Substitutions in a nanobody against a DUF4031 domain-containing protein

Target, a DUF4031 domain-containing protein from Actinomycetota: MLLIDRPIFHRDGRRFAHLISDLSLDELHDGARRLGLDRSFHRDHYDIPEEYVGEVLAAGVHQVDPREIVHALRRAGLRASRLQR

Starting nanobody, numbered sequentially along the chain: EVQLVESGGGLVQAGGSLRLSCAASGFTMSDYVTGWYRQAPGKQRVVVASIGVGLNTKYPDSVKGRFTISRDNAKNTVYLQMNSLKPEDTAVYYCAKVRNVFDPSANHWGQGTQVTVSS

Backbone model:
Amino acid sequence: MLLIDRPIFHRDGRRFAHLISDLSLDELHDGARRLGLDRSFHRDHYDIPEEYVGEVLAAGVHQVDPREIVHALRRAGLRASRLQR
Amino acid sequence: EVQLVESGGGLVQAGGSLRLSCAASGFTMSDYVTGWYRQAPGKQRVVVASIGVGLNTKYPDSVKGRFTISRDNAKNTVYLQMNSLKPEDTAVYYCAKVRNVFDPSANHWGQGTQVTVSS
Repeated sequence: MLLIDRPIFHRDGRRFAHLISDLSLDELHDGARRLGLDRSFHRDHYDIPEEYVGEVLAAGVHQVDPREIVHALRRAGLRASRLQR
Repeated sequence: EVQLVESGGGLVQAGGSLRLSCAASGFTMSDYVTGWYRQAPGKQRVVVASIGVGLNTKYPDSVKGRFTISRDNAKNTVYLQMNSLKPEDTAVYYCAKVRNVFDPSANHWGQGTQVTVSS
């Protein structure tokens, strides 16, 4: 399932949310293509500008807290443990 | 192969209406962001309507209230209803499968259909 957090992460004076899959990178890349996000991939997520989060939610993507993003990635085996960061 | 075929362009007097159609093949239109763009001579191609996977629509202020995008999933076709047309709406209109909403150069394009609005 595709998951997104809230646009509370700052970079270069802009706010972003993170789009992930709780299943696989293949699901993530397919979902991103469908959403018109063929750029912005970074290791295990897509960066979603604040102004586009509404479109992602309207497409049926589930919004979760940022902590749930980390847990979902680790459960899926898509993110290394905190010690390996 | 992704194909997009526009139709319905033509010559119309100011204040008139036109309905453009874009038939798609090689992909399911309801699964992607799609839209209408236009290009006047010597200008950049700019978006005039988009419709998302969740059916959200977006319009620039220059056409908001006059243009309406819609989609017929059974026909794999997207439409642009253009009302209250003005001479400044004169352009080639393109249908697109959007690949990156922030960079239209990557889009899949149709051949375009000419819309000419006479004063």

All structures and outcomes described here are computed predictions that no measurement has verified.

1. The first mutant places Y32D in the starting nanobody, which serves as the template until a better design replaces it. Tyr32, in CDR1, rests against Arg33 and Arg34 of a target helix. If Y32D is tested, it should come out far behind the template. No reliable bound arrangement emerges. Although aspartate complements arginine in charge, it probably cannot replace the broad surface of an aromatic ring.

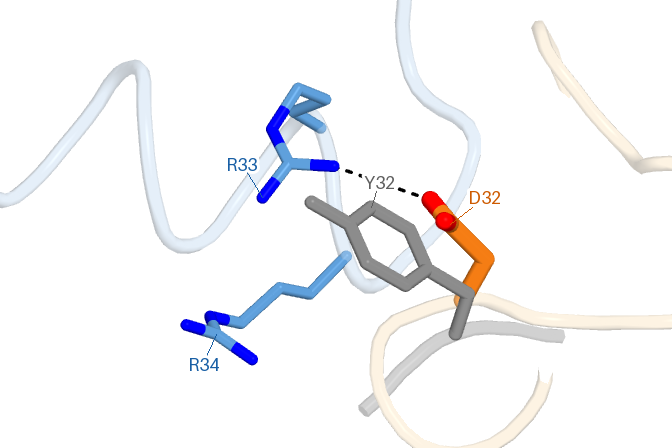
Y32D beside target Arg33 and Arg34, with the old side chain in gray, the new one in orange and target residues in blue. Here and below, any dashes link polar atoms that lie close in one sampled model; the text goes by what most predictions agree on, which may be fewer bonds.

2. N100L replaces a CDR3 asparagine that grazes target Gly36 and Arg39. Predicted affinity following the substitution is much lower. The mutant has no well-defined placement, perhaps because leucine brings a nonpolar group to a loop that offers backbone and charged groups as partners.

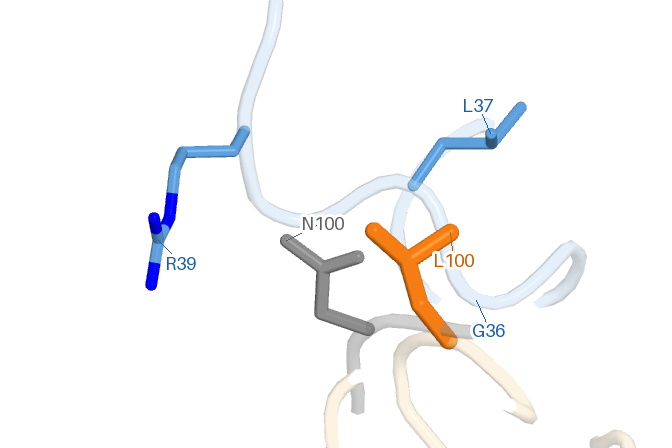
N100L laid onto the template's pose, with target Gly36, Leu37 and Arg39.

3. D31Y alters a CDR1 aspartate that lies against target Arg34 and forms a salt bridge with it. Judged against the template, it is expected to confer greatly diminished binding. The modelled complex is uncertain, and either the lost charge or the added bulk could be responsible.

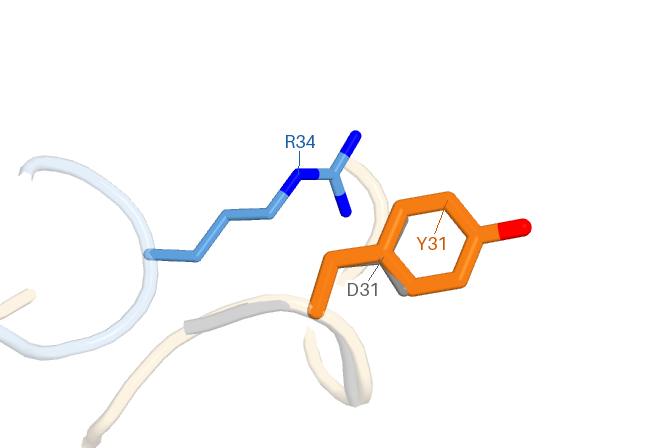
D31Y superimposed on the template's pose, next to target Arg34.

4. G54P puts proline in CDR2, where glycine makes only glancing contact with target Ala58 and Ala59. For this mutant, the predicted association is disfavored relative to the template. No dependable pose is found. Proline may constrain the turn while offering no polar interaction in return.

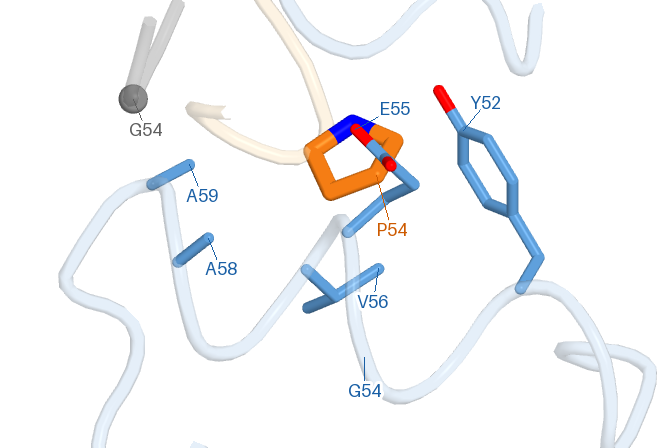
G54P laid onto the template's pose, with target Tyr52, Gly54, Glu55, Val56, Ala58 and Ala59.

5. V101M changes a CDR3 valine that nestles against target Gly36 and Tyr52 and shares a backbone hydrogen bond with that glycine. If tested, it should fall far behind the template. Its contacts cannot be assigned with confidence. The compact valine probably fits where a longer, flexible methionine would disturb the pairing of the backbones.

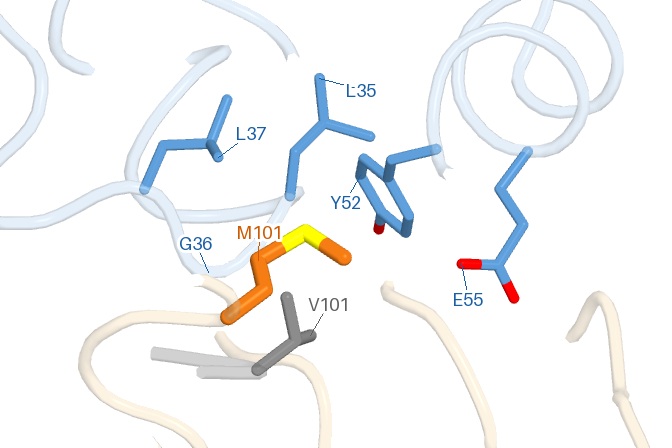
V101M among target Leu35, Gly36, Leu37, Tyr52 and Glu55.

6. N100Y puts an aromatic ring in place of the asparagine that skims target Gly36 and Arg39. Computed affinity turns out far lower, and the binding geometry is unresolved. Since leucine and tyrosine fare alike, this position seems to need a small polar side chain.

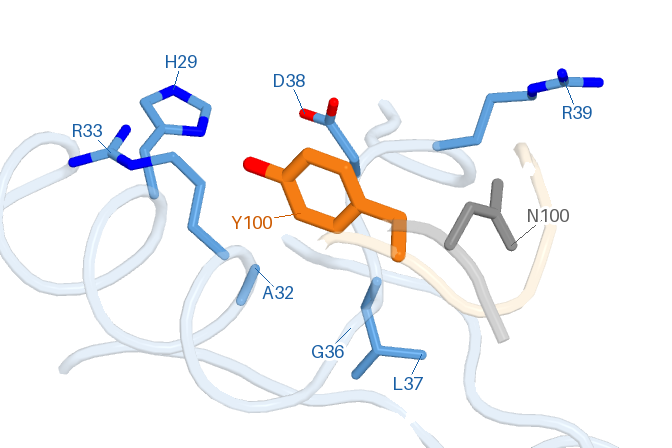
N100Y overlaid on the template's pose, with target His29, Ala32, Arg33, Gly36, Leu37, Asp38 and Arg39.

7. R99N shortens a CDR3 arginine that holds target Asp38 through both a salt bridge and a backbone hydrogen bond. Relative to the template, it is predicted to weaken binding greatly. No convincing complex results. Asparagine could still pair through its backbone, so the missing charge and reach are the likelier cause.

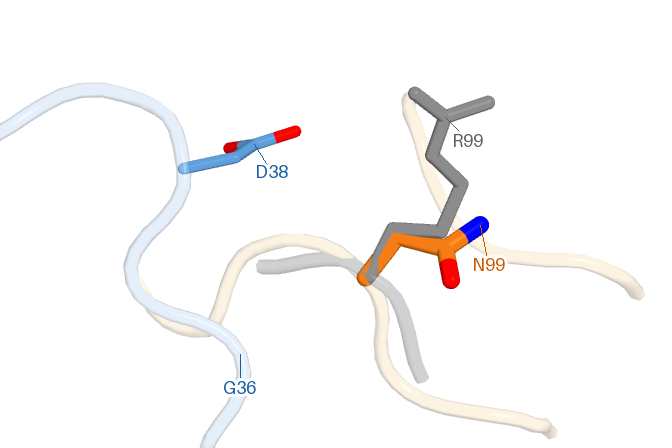
R99N near target Gly36 and Asp38.

8. G52F adds a ring at a CDR2 glycine that has no steady contact with the target. For the binder carrying G52F, the modelled association is favored over that of the template. The new Phe52 lies against Tyr52 and Glu55 of a target helix, probably filling vacant space beside the tyrosine ring and the aliphatic part of the glutamate. This mutant becomes the template.

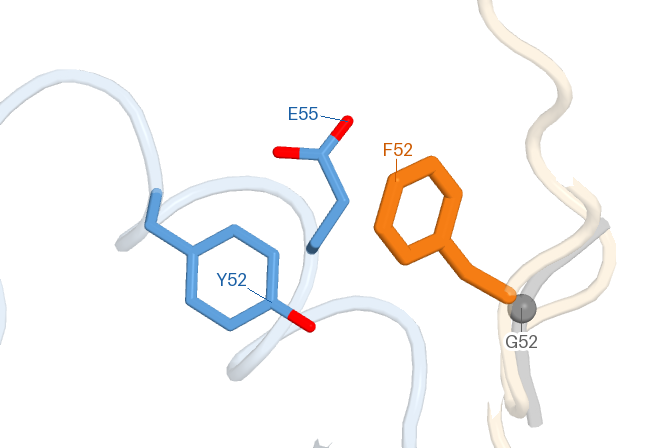
G52F with target Tyr52 and Glu55.

9. R99N is now made in the template containing Phe52, where Arg99 pairs with the backbone of target Leu37 and Asp38 and forms a salt bridge with the latter. In a test, the mutant should trail the template by a wide margin. Asn99 keeps only the backbone bond to Asp38. Target Arg34 loses its contact with binder Tyr32 and its backbone bond to Val33, while binder Val53 trades target Ala59 for Arg34. The salt bridge therefore appears to help seat the other loops as well as its own.

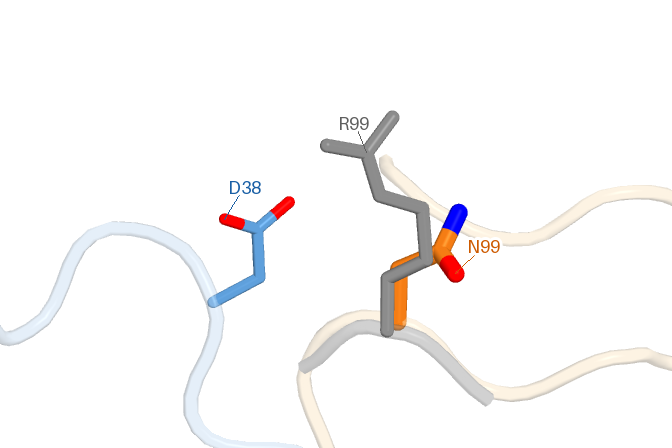
R99N beside target Asp38.

10. Y32E exchanges the CDR1 ring lying on target Arg33 and Arg34 for glutamate. Affinity is predicted to drop sharply, and the mutant cannot be placed reliably. A longer acid does not rescue what aspartate lost, which suggests that packing matters more here than opposite charge.

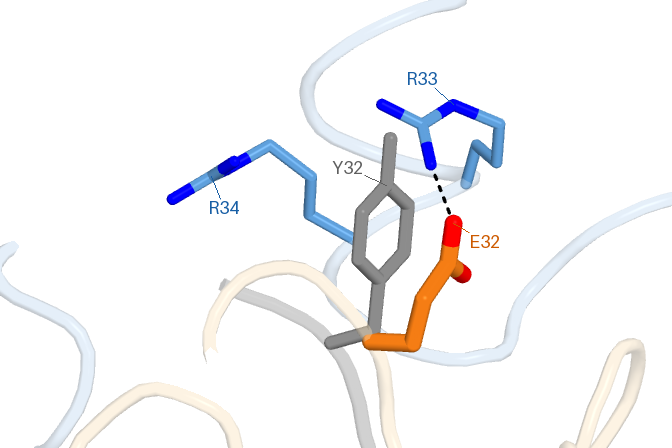
Y32E with target Arg33 and Arg34.

11. G54A adds a methyl group to the CDR2 glycine that brushes target Ala58 and Ala59. Judged against the template, it confers diminished binding in the prediction. Ala54 touches those residues just as lightly, and binder Val53 loses its contact with target Ala59. The methyl may nudge the loop without supplying a compensating interaction.

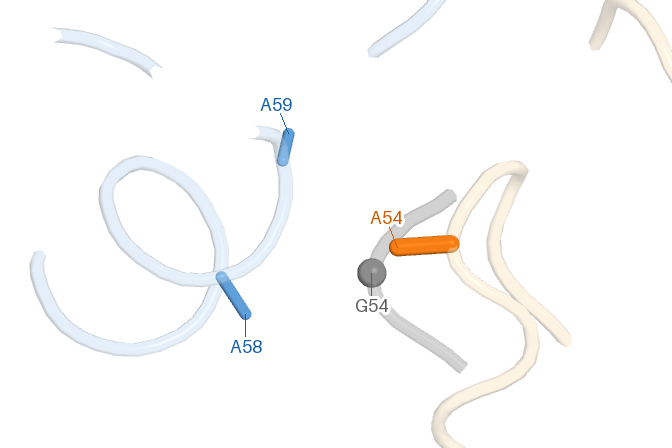
G54A opposite target Ala58 and Ala59.

12. A106Y enlarges a CDR3 alanine that has no consistent partner on the target. With this substitution, association is expected to be more favorable than for the template. Tyr106 settles against target Asp38 and Arg39, while binder Asp31 gives up its packing and salt bridge with target Arg34. Wider coverage of the target loop apparently outweighs that loss, which also suggests that the salt bridge alone does not explain D31Y. A106Y joins G52F in the template.

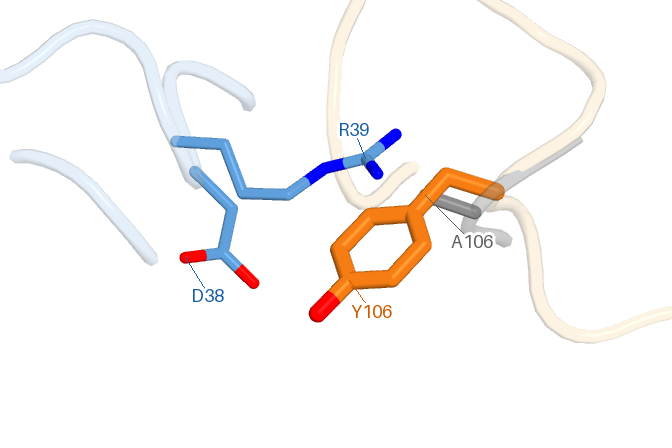
A106Y alongside target Asp38 and Arg39.

13. F102L replaces the CDR3 ring that covers target Pro49 and Tyr52. If F102L is tested, it should come out behind the template. Leu102 still reaches the tyrosine but misses the proline. Nearby, binder Arg99 loses its backbone bond to target Leu37, and binder Asn100 leans on target Arg39 in place of its hydrogen bonds to Ser40 and the Asp38 backbone. The flat phenyl ring probably spans the patch better and steadies the rest of CDR3.

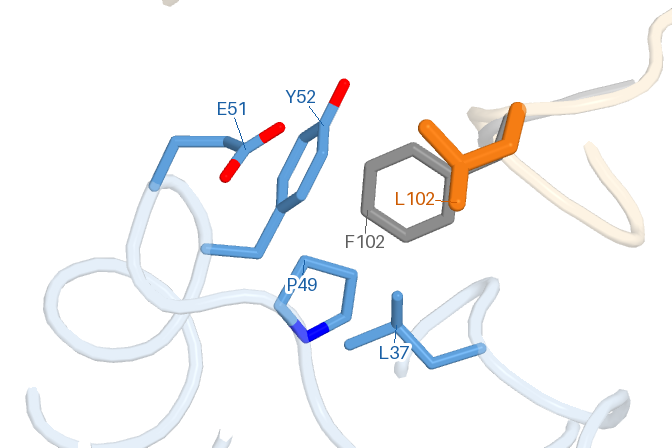
F102L with target Leu37, Pro49, Glu51 and Tyr52.

14. V33I lengthens a CDR1 valine that touches target Leu35 and pairs with the backbone of target Arg34. Modelled affinity following V33I turns out lower. Ile33 retains the leucine contact, but the backbone bond disappears, as does the contact of binder Val53 with target Ala59. Even one extra carbon may hold the main chains too far apart.

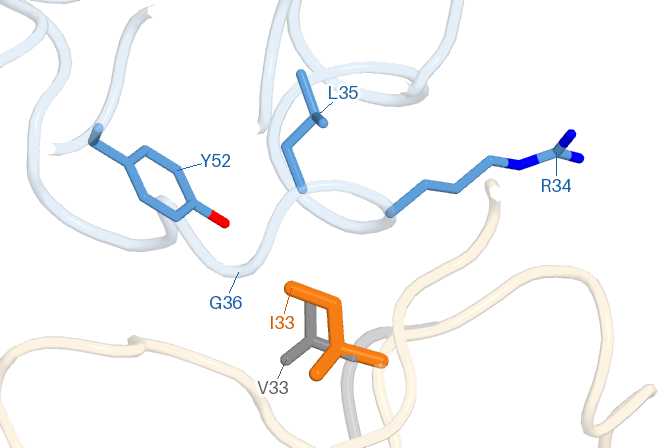
V33I among target Arg34, Leu35, Gly36 and Tyr52.

15. V98E introduces an acid at a CDR3 valine in marginal contact with target Arg33 and Gly36. Compared with the template, it is expected to bind much more weakly. No trustworthy pose is obtained, and the valine's faint contacts do not explain so large an effect. It may support the shape of the binder's own loop.

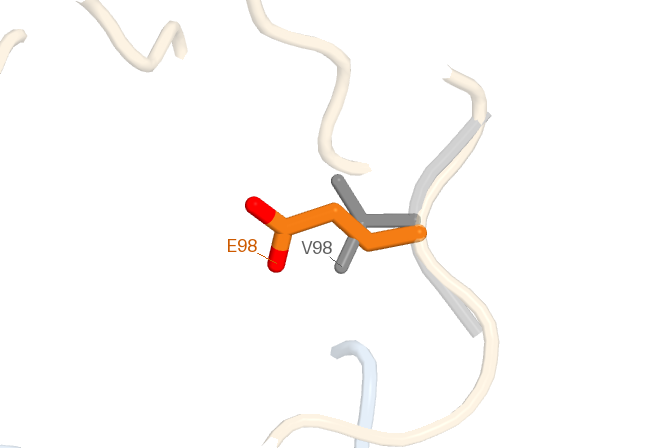
V98E laid onto the template's pose, with no target residue close enough to be drawn.

16. G54S places a hydroxyl group at the CDR2 glycine bordering target Ala58 and Ala59. For the binder carrying G54S, the computed association is favored over that of the template. Ser54 hydrogen-bonds to target Glu55 and rests on Ala58. Binder Asp31 regains its salt bridge with target Arg34, although binder Val53 leaves target Ala59. Alanine incurs that same loss, so the hydroxyl's bond probably makes the difference. G54S is kept in the template.

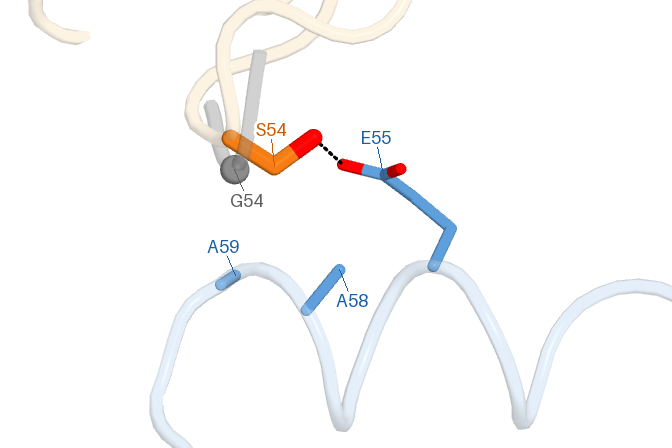
G54S with target Glu55, Ala58 and Ala59.

17. S54I swaps that serine, bonded to target Glu55 and touching Ala58, for a branched hydrocarbon. If tested, the mutant should rank far below the template. Ile54 contacts target Ala59 instead, and the hydrogen bond is gone. Binder Lys58 gains packing and a salt bridge with target Glu55, and binder Asp31 gains a backbone hydrogen bond to target Arg33, but binder Tyr32 slips off target Arg34. The added bulk seems to shift the interface at a cost that the new contacts do not repay.

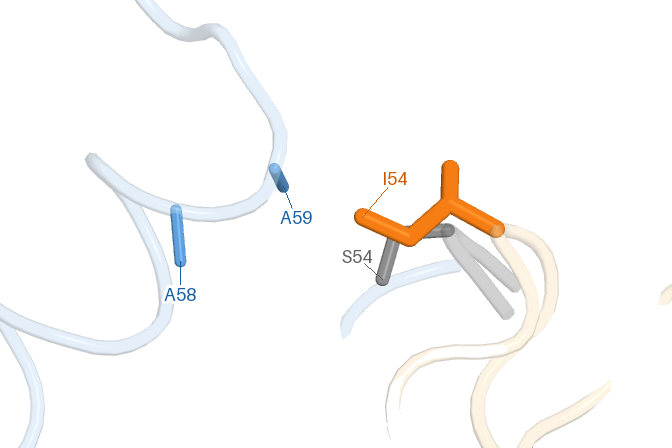
S54I with target Ala58 and Ala59, the previous binder being laid onto the new pose.

The best design of the series carries G52F/G54S/A106Y. Its interface is modelled with confidence, and it is predicted to bind far better than the starting nanobody.

Its sequence is: EVQLVESGGGLVQAGGSLRLSCAASGFTMSDYVTGWYRQAPGKQRVVVASIFVSLNTKYPDSVKGRFTISRDNAKNTVYLQMNSLKPEDTAVYYCAKVRNVFDPSYNHWGQGTQVTVSS

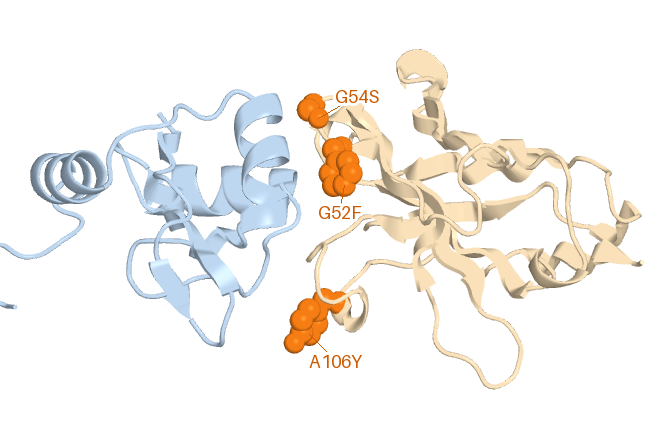
The whole final complex, with the target in pale blue, the binder in pale orange and the side chains of G52F/G54S/A106Y as orange spheres.

The predictions favor a binder whose CDR3 follows the target loop from Gly36 to Ser40. Binder Arg99 supplies backbone pairing and a long cationic side chain for target Asp38. The small, polar Asn100 bonds to target Ser40 and the Asp38 backbone, and the compact Val101 pairs with target Gly36. Aromatic rings extend this surface: binder Phe102 spans target Pro49 and Tyr52, while binder Tyr106 both lies against and hydrogen-bonds to target Arg39.

On the target helices, the preferred CDR1 residues are an aromatic Tyr32 over Arg33 and Arg34, a short Val33 against Leu35, and Asp31 within reach of Arg34. In CDR2, the predictions favor a ring at position 52 against target Tyr52 and Glu55, together with a small hydrogen-bond donor at position 54 for the same glutamate.

They disfavor acids at binder positions 32 and 98, trading Arg99 for a short neutral residue, and replacing the ring at 102 with leucine. Larger side chains at 31, 33, 100 and 101 also fare poorly in the cases tried, as do proline and hydrocarbon side chains at 54. Added rings are predicted to help at the positions that lacked steady contact, whereas residues that already meet the target backbone seem to tolerate little change in size.